# Nanobody variants against an MmcQ/YjbR family DNA-binding protein

The target was a bacterial MmcQ/YjbR family DNA-binding protein.

Target sequence: MNYDSLCKYLEAKPDSRRDMPFGADTLVFKVMGKIFALVAWQADPLTVNLKVDPVEALFLRKQYPAVMAGYHMNKKHWNTVTLDGSIPDAEIQRMIDDSYGLVVKGLSKAQQDRLRMMGWMDDEA

Starting nanobody, numbered sequentially along the chain: EVQLVESGGGLVQPGGSLTLSCAASGSGSLDYVAAWYRQAPGKKRELVAWISNEGSTNYMDSVKGRFTISRDNAKNSVYLQMNSLRAEDTAVYYCFAALLSSDGGMTLHWGQGTLVTVSS

The two are predicted to dock like this:
Amino acid sequence: MNYDSLCKYLEAKPDSRRDMPFGADTLVFKVMGKIFALVAWQADPLTVNLKVDPVEALFLRKQYPAVMAGYHMNKKHWNTVTLDGSIPDAEIQRMIDDSYGLVVKGLSKAQQDRLRMMGWMDDEA
Amino acid sequence: EVQLVESGGGLVQPGGSLTLSCAASGSGSLDYVAAWYRQAPGKKRELVAWISNEGSTNYMDSVKGRFTISRDNAKNSVYLQMNSLRAEDTAVYYCFAALLSSDGGMTLHWGQGTLVTVSS
Repeated sequence: MNYDSLCKYLEAKPDSRRDMPFGADTLVFKVMGKIFALVAWQADPLTVNLKVDPVEALFLRKQYPAVMAGYHMNKKHWNTVTLDGSIPDAEIQRMIDDSYGLVVKGLSKAQQDRLRMMGWMDDEA
Repeated sequence: EVQLVESGGGLVQPGGSLTLSCAASGSGSLDYVAAWYRQAPGKKRELVAWISNEGSTNYMDSVKGRFTISRDNAKNSVYLQMNSLRAEDTAVYYCFAALLSSDGGMTLHWGQGTLVTVSS
């Protein structure tokens, strides 16, 4: 995935809001005020920080050299994914979907219900 | 509830110094990036400096070499040391930071602001 396709995919998530609160270096993507992705868009190669289940985080880091513990972030719950072409786009999209889903599951029931009305596909609670 | 509380603002002469402090209270901890913004009367709020969890920093051009951002993770706090203050630094200064919850969720928060006045 490149910058344009990554941002398109992130922006397509229900109620996704983009911001650059820390200057021009990082794009922050939020749902209901909670961060689900951070993009270092000036990095070469491009990186994205994603929330991840702690067990899955370790598995992904072992499986993919391009996946590392969260840069500038909590190392237990966040991975940094380098978009160097070694990871298939479909797998990157799955990691994004998982990050968004984890964040949404941490929201209030009322917020989750609003997101379902906006098209979020719940994993069945 | 999580709050960011700024302190250390006040009146200071040109060329003087102040240290601003921002402490996170409640169940969240400072993670990712913490920042200082400022808003002068009639102006838009502008980013002054930020600091990452690992200590990487960035500064707006007009404060480089005069201001130093730092953090103390044990105190859940971030600081702005302001030296060689000028009238143009007069503003309300706001802490803005990411807070991590125990489930790994991350949210962005504003402090209430602390006034810095640089005046003869």

All structures and binding changes here came from a model's prediction of each complex, and none was measured.

## 1. D103G

D103G sharply decreased predicted affinity. The CDR3 aspartate had hydrogen-bonded through its backbone to target K51 and H77. Glycine has the same backbone groups, but its flexibility may have loosened the loop that presented them. The variant could not be placed reliably on the target.

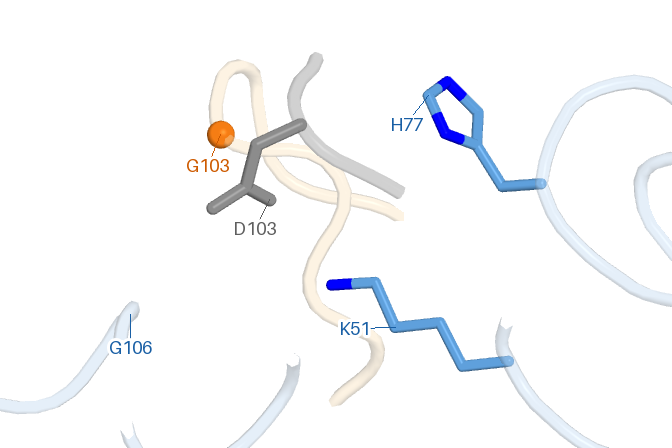
D103G, with the old side chain in gray, the new residue in orange, and target K51, H77 and G106 in blue. In every panel, a dashed line is a polar contact in that particular model; the description keeps to bonds found in a majority of the models.

## 2. L108F

The calculation disfavored L108F. This CDR3 leucine had nestled against target F22, K30 and I35, where a rigid ring was perhaps too bulky. The model left the new complex uncertain.

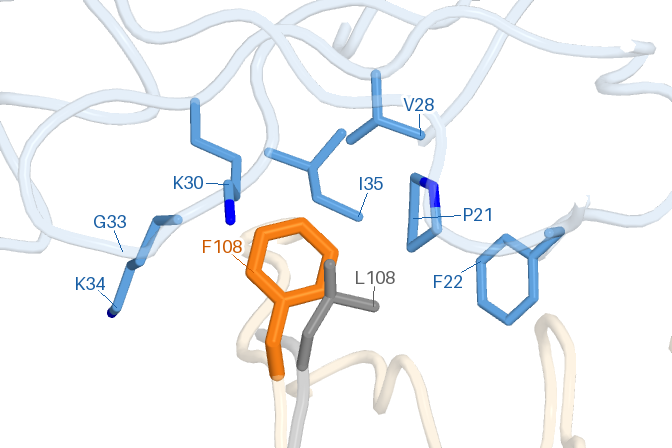
L108F overlaid on the parent's pose, near target F22, K30 and I35.

## 3. F96N/G104L

F96N/G104L was predicted to bind much worse. In CDR3, F96 had covered target P21 and F22, while the G104 backbone hydrogen-bonded to target W78. No dependable binding mode emerged, and either the lost ring or a crowded loop could have been responsible.

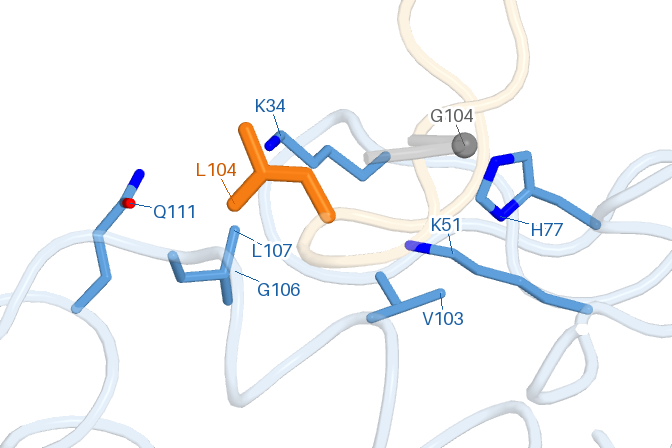
G104L overlaid on the parent's pose, near target K34, K51 and H77.

## 4. G104H

Predicted affinity decreased with G104H. The new contacts were unresolved, but this single swap suggested that the loop needed glycine's small size or backbone freedom to reach target W78.

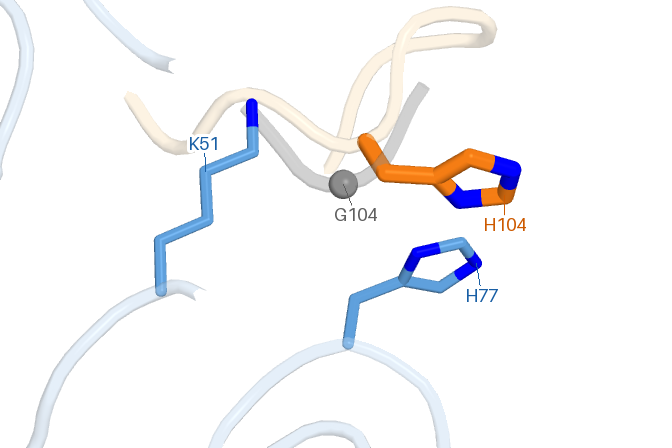
G104H beside target K51 and H77.

## 5. V33M

V33M left predicted binding about the same. Both residues touched target F22 from CDR1. Elsewhere, binder D31 and D103 lost hydrogen bonds to target N74 and H77, respectively, and framework L47 lost contact with F22, at no evident net cost. The swap was not kept.

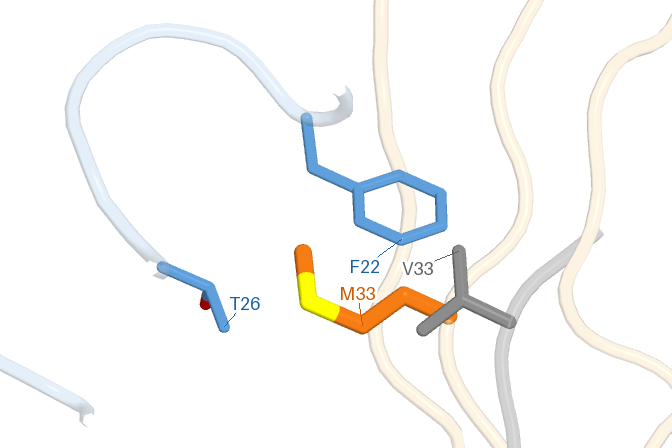
V33M beside target F22 and T26.

## 6. Y32I/G104H

Y32I/G104H was strongly disfavored by the calculation. Y32 in CDR1 had lain against target F22, L38, H72 and M73, with a backbone hydrogen bond to H72. Losing that broad ring may have compounded the cost of G104H, though the complex was too uncertain to show how.

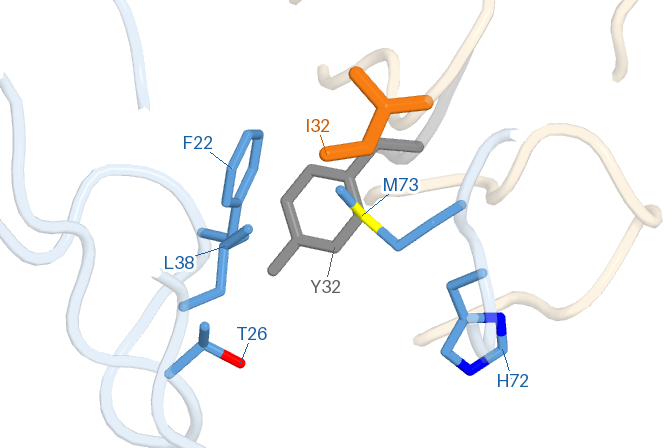
Y32I among target F22, L38, H72 and M73.

## 7. V33M/S52G

Predicted affinity hardly moved with V33M/S52G, and the parent sequence stayed. M33 still met target F22, but glycine in CDR2 gave up the serine's packing and hydrogen bond with target H72. Binder Y32 and E54 also lost interactions with that histidine, suggesting that this network was partly dispensable.

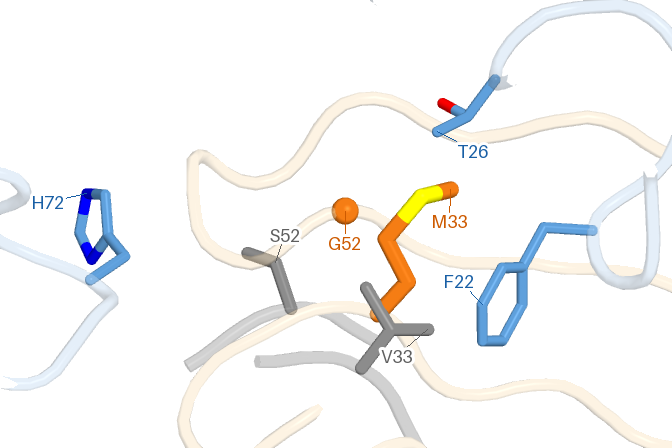
V33M/S52G with target F22, T26 and H72.

## 8. D31N

The calculation was indifferent to D31N, which was set aside. Like aspartate, asparagine at this CDR1 position rested on target N74 and hydrogen-bonded to its backbone, so the negative charge apparently added little.

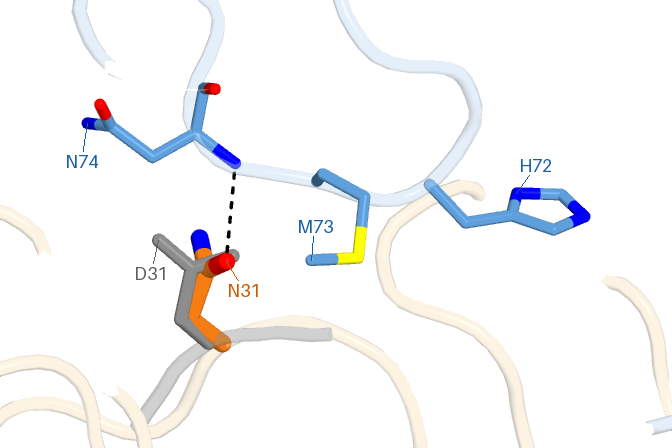
D31N near target H72, M73 and N74.

## 9. S56I/L108P

S56I/L108P brought a large decrease in predicted affinity. S56 in CDR2 had only grazed target H72, whereas L108 had engaged target F22, K30 and I35. Proline, with its short reach and constrained backbone, was the likelier cause, but the swaps were not separated and gave no trustworthy complex.

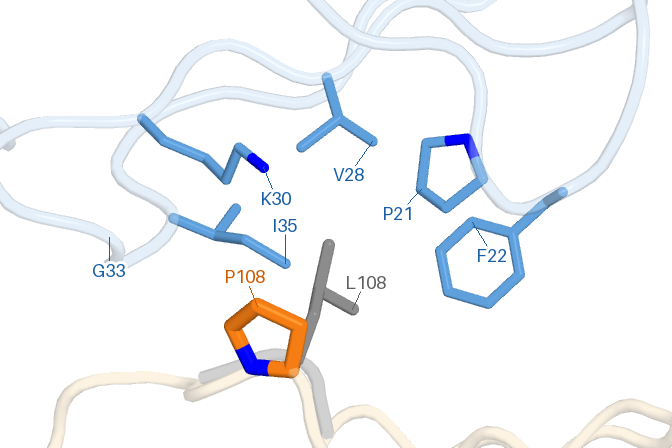
L108P near target F22, K30 and I35.

## 10. D31P/N53R

Much weaker binding was predicted for D31P/N53R. D31 had hydrogen-bonded to target N74, and N53 in CDR2 had leaned on target H72. Proline might have distorted CDR1, or arginine might have been too large; without a reliable structure, both remained possible.

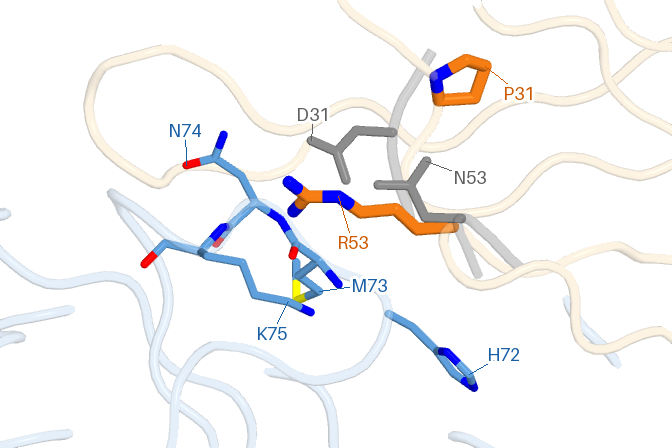
D31P/N53R overlaid on the parent's pose, near target H72, M73, N74 and K75.

## 11. G105D

G105D increased predicted affinity. The CDR3 glycine had scarcely reached target K51, whereas aspartate lay against target K34 and formed salt bridges with both lysines. Matching their positive charge with a carboxylate plausibly explained the gain. This variant became the parent sequence.

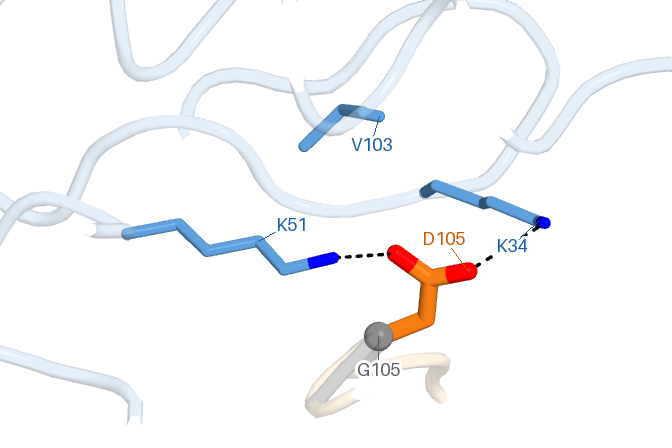
G105D with target K34, K51 and V103.

## 12. V33M

On the new parent sequence, V33M made no appreciable difference to predicted binding. Methionine reached target T26 as well as F22, but binder D31 lost its hydrogen bond to target N74, and binder Y32 and S52 lost packing against target F22 and H72, respectively. These changes may have cancelled out, and valine stayed.

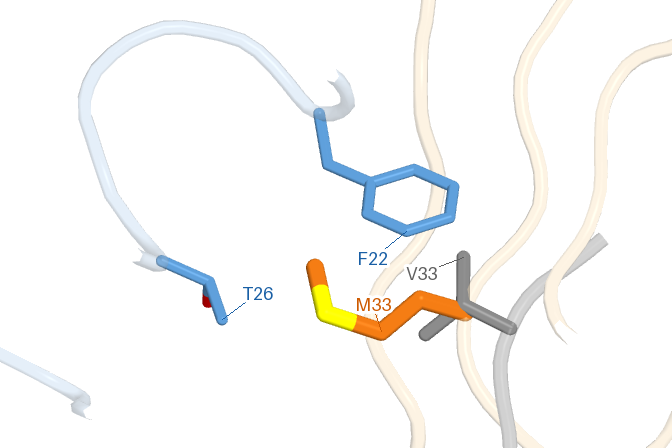
V33M with target F22 and T26.

## 13. V33W/D105W

The calculation heavily disfavored V33W/D105W. W33 retained contact with target F22, and W105 lay against target K34, V103 and G106, but both salt bridges vanished. Binder W50 and G104 gained hydrogen bonds while D31 and E54 lost some. The missing charge pairing was a likely cause, although W33 could have contributed.

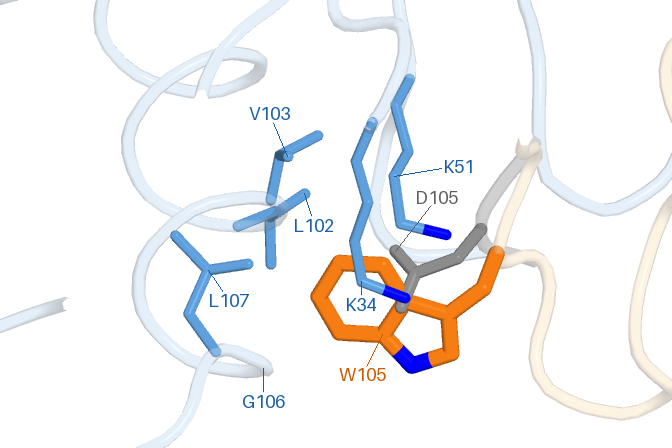
D105W among target K34, K51, V103 and G106.

## 14. V33M/N53A

V33M/N53A was predicted to bind better, and both swaps entered the parent sequence. M33 contacted target F22 and T26, while A53 traded the asparagine's packing on target H72 for glancing contacts with T26, Y71 and H72. Binder W50, A98 and L100 gained contacts with target G23, F22 and M73, respectively. Binder Y32 and L47 left F22, and D31 lost its hydrogen bond.

Since V33M alone had been neutral, N53A appeared to make the difference, at least alongside methionine. The smaller side chain perhaps let the surrounding loops settle differently.

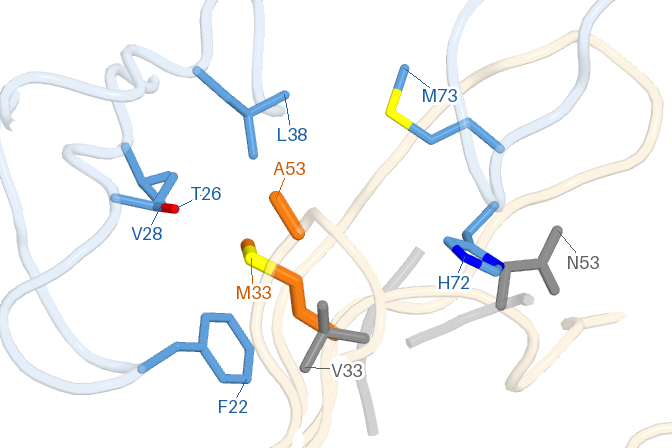
V33M/N53A near target F22, T26 and H72.

## 15. D31F

The calculation favored D31F, and it was carried forward. By now D31 only brushed target H72 and M73, and phenylalanine merely skimmed M73, so its own contacts did not explain the gain. The effect may have been indirect: binder L30 reached target M73 and binder N58 hydrogen-bonded to target D25, although binder Y32 left target L38.

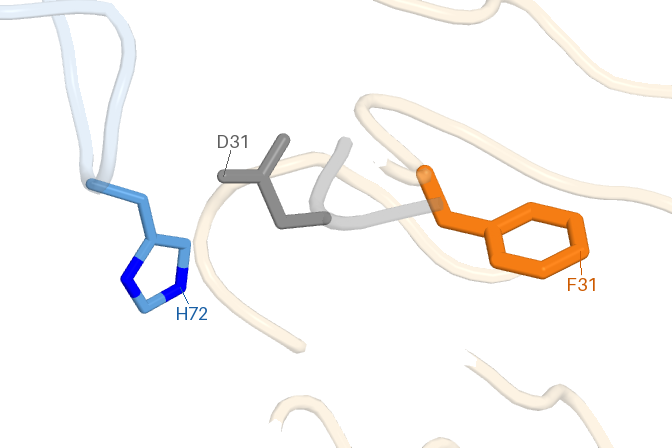
D31F near target H72.

## 16. M106T

Predicted affinity fell steeply with M106T. Threonine preserved this CDR3 position's backbone hydrogen bond and packing with target I35, but lost the methionine's reach to target L38 and W78. The recent L30 and N58 contacts also disappeared as binder Y32 and A53 gained packing on target H72. A long nonpolar side chain seemed to matter beyond the backbone pairing.

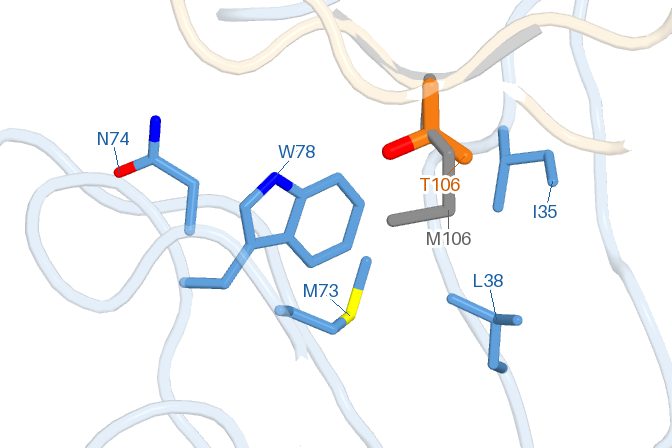
M106T among target I35, L38 and W78.

## 17. N58D/L108I

N58D/L108I was predicted to bind worse. In CDR2, aspartate lost the hydrogen bond to target D25, whose like charge may have repelled it. Isoleucine, branching closer to the backbone than leucine, kept target I35 but lost F22 and K30. Either swap could have accounted for the decrease.

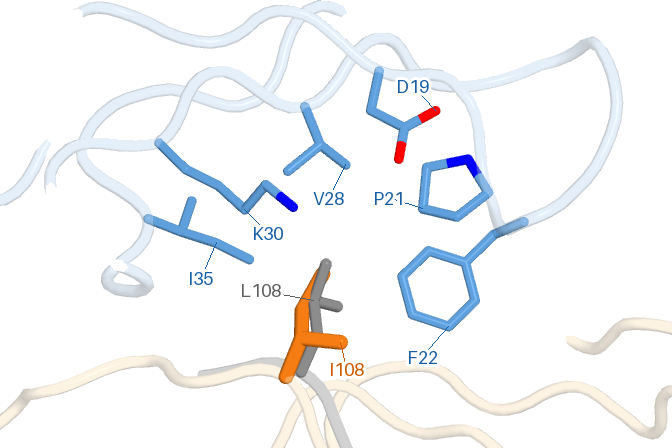
L108I near target F22, K30 and I35.

## 18. A35F/L108F

With A35F/L108F, predicted affinity decreased greatly. A35 in CDR1 and L108 had both touched target F22, and neither new ring did. F35 instead met target P21 and A24, while F108 met target P21, V28, K30 and I35. Binder M33 also lost F22, and binder Y37 and W50 lost hydrogen bonds to the target backbone at P21 and F22. Together, the rings probably crowded F22 out of its niche.

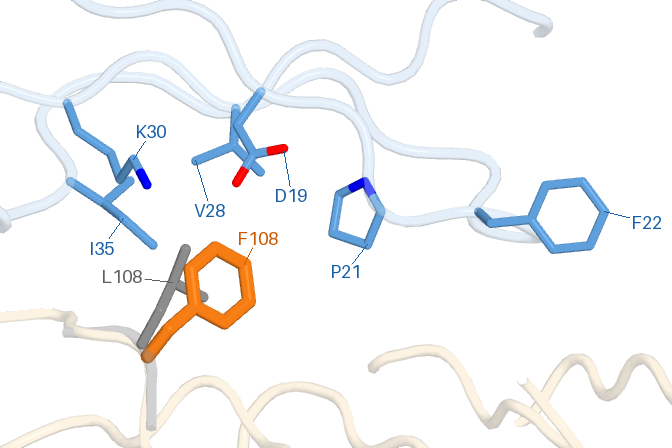
L108F among target P21, F22, V28, K30 and I35.

## The best design and what the target wanted

The best design carried D31F/V33M/N53A/G105D. It was predicted to bind far better than the start, with a confidently modelled interface.

Final sequence: EVQLVESGGGLVQPGGSLTLSCAASGSGSLFYMAAWYRQAPGKKRELVAWISAEGSTNYMDSVKGRFTISRDNAKNSVYLQMNSLRAEDTAVYYCFAALLSSDGDMTLHWGQGTLVTVSS

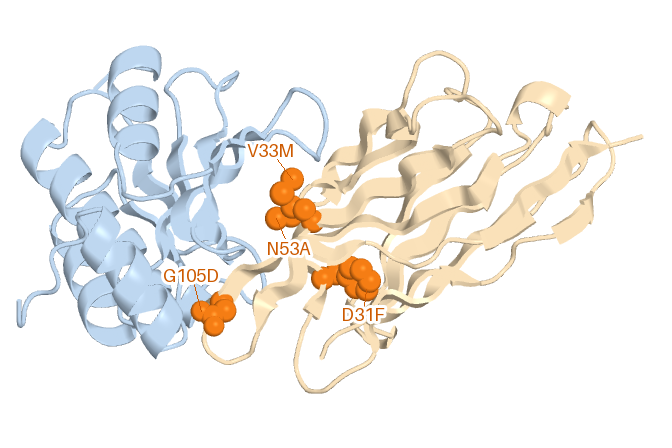
The final complex, with the target in pale blue, the binder in pale orange and the side chains changed from the start as orange spheres.

The predictions favored a hydrophobic cradle for target F22, built from binder M33, A35, W50, F96, A98 and L108. Hydrogen bonds from binder Y37, W50 and N58 held the same target loop between P21 and D25. Valine and methionine were both tolerated at binder position 33, but every variant that replaced L108 fared worse.

Along CDR3, the calculation favored keeping D103 and G104, whose backbones bonded to target K51 and W78. It preferred an acidic residue at 105, between target K34 and K51, and a long nonpolar one at 106, against target I35, L38 and W78. Near target Y71 to N74, several polar contacts appeared expendable, and the preferred binder kept Y32, with phenylalanine at 31 and alanine at 53 alongside M33.

On these predictions, the swaps to avoid were glycine at binder position 103, bulky residues at 104, a short polar residue at 106 and a ring at 108. Paired swaps also argued, less directly, against crowding position 35, placing proline at 31 or 108, and giving up the rings at 32 and 96 or the charge at 105.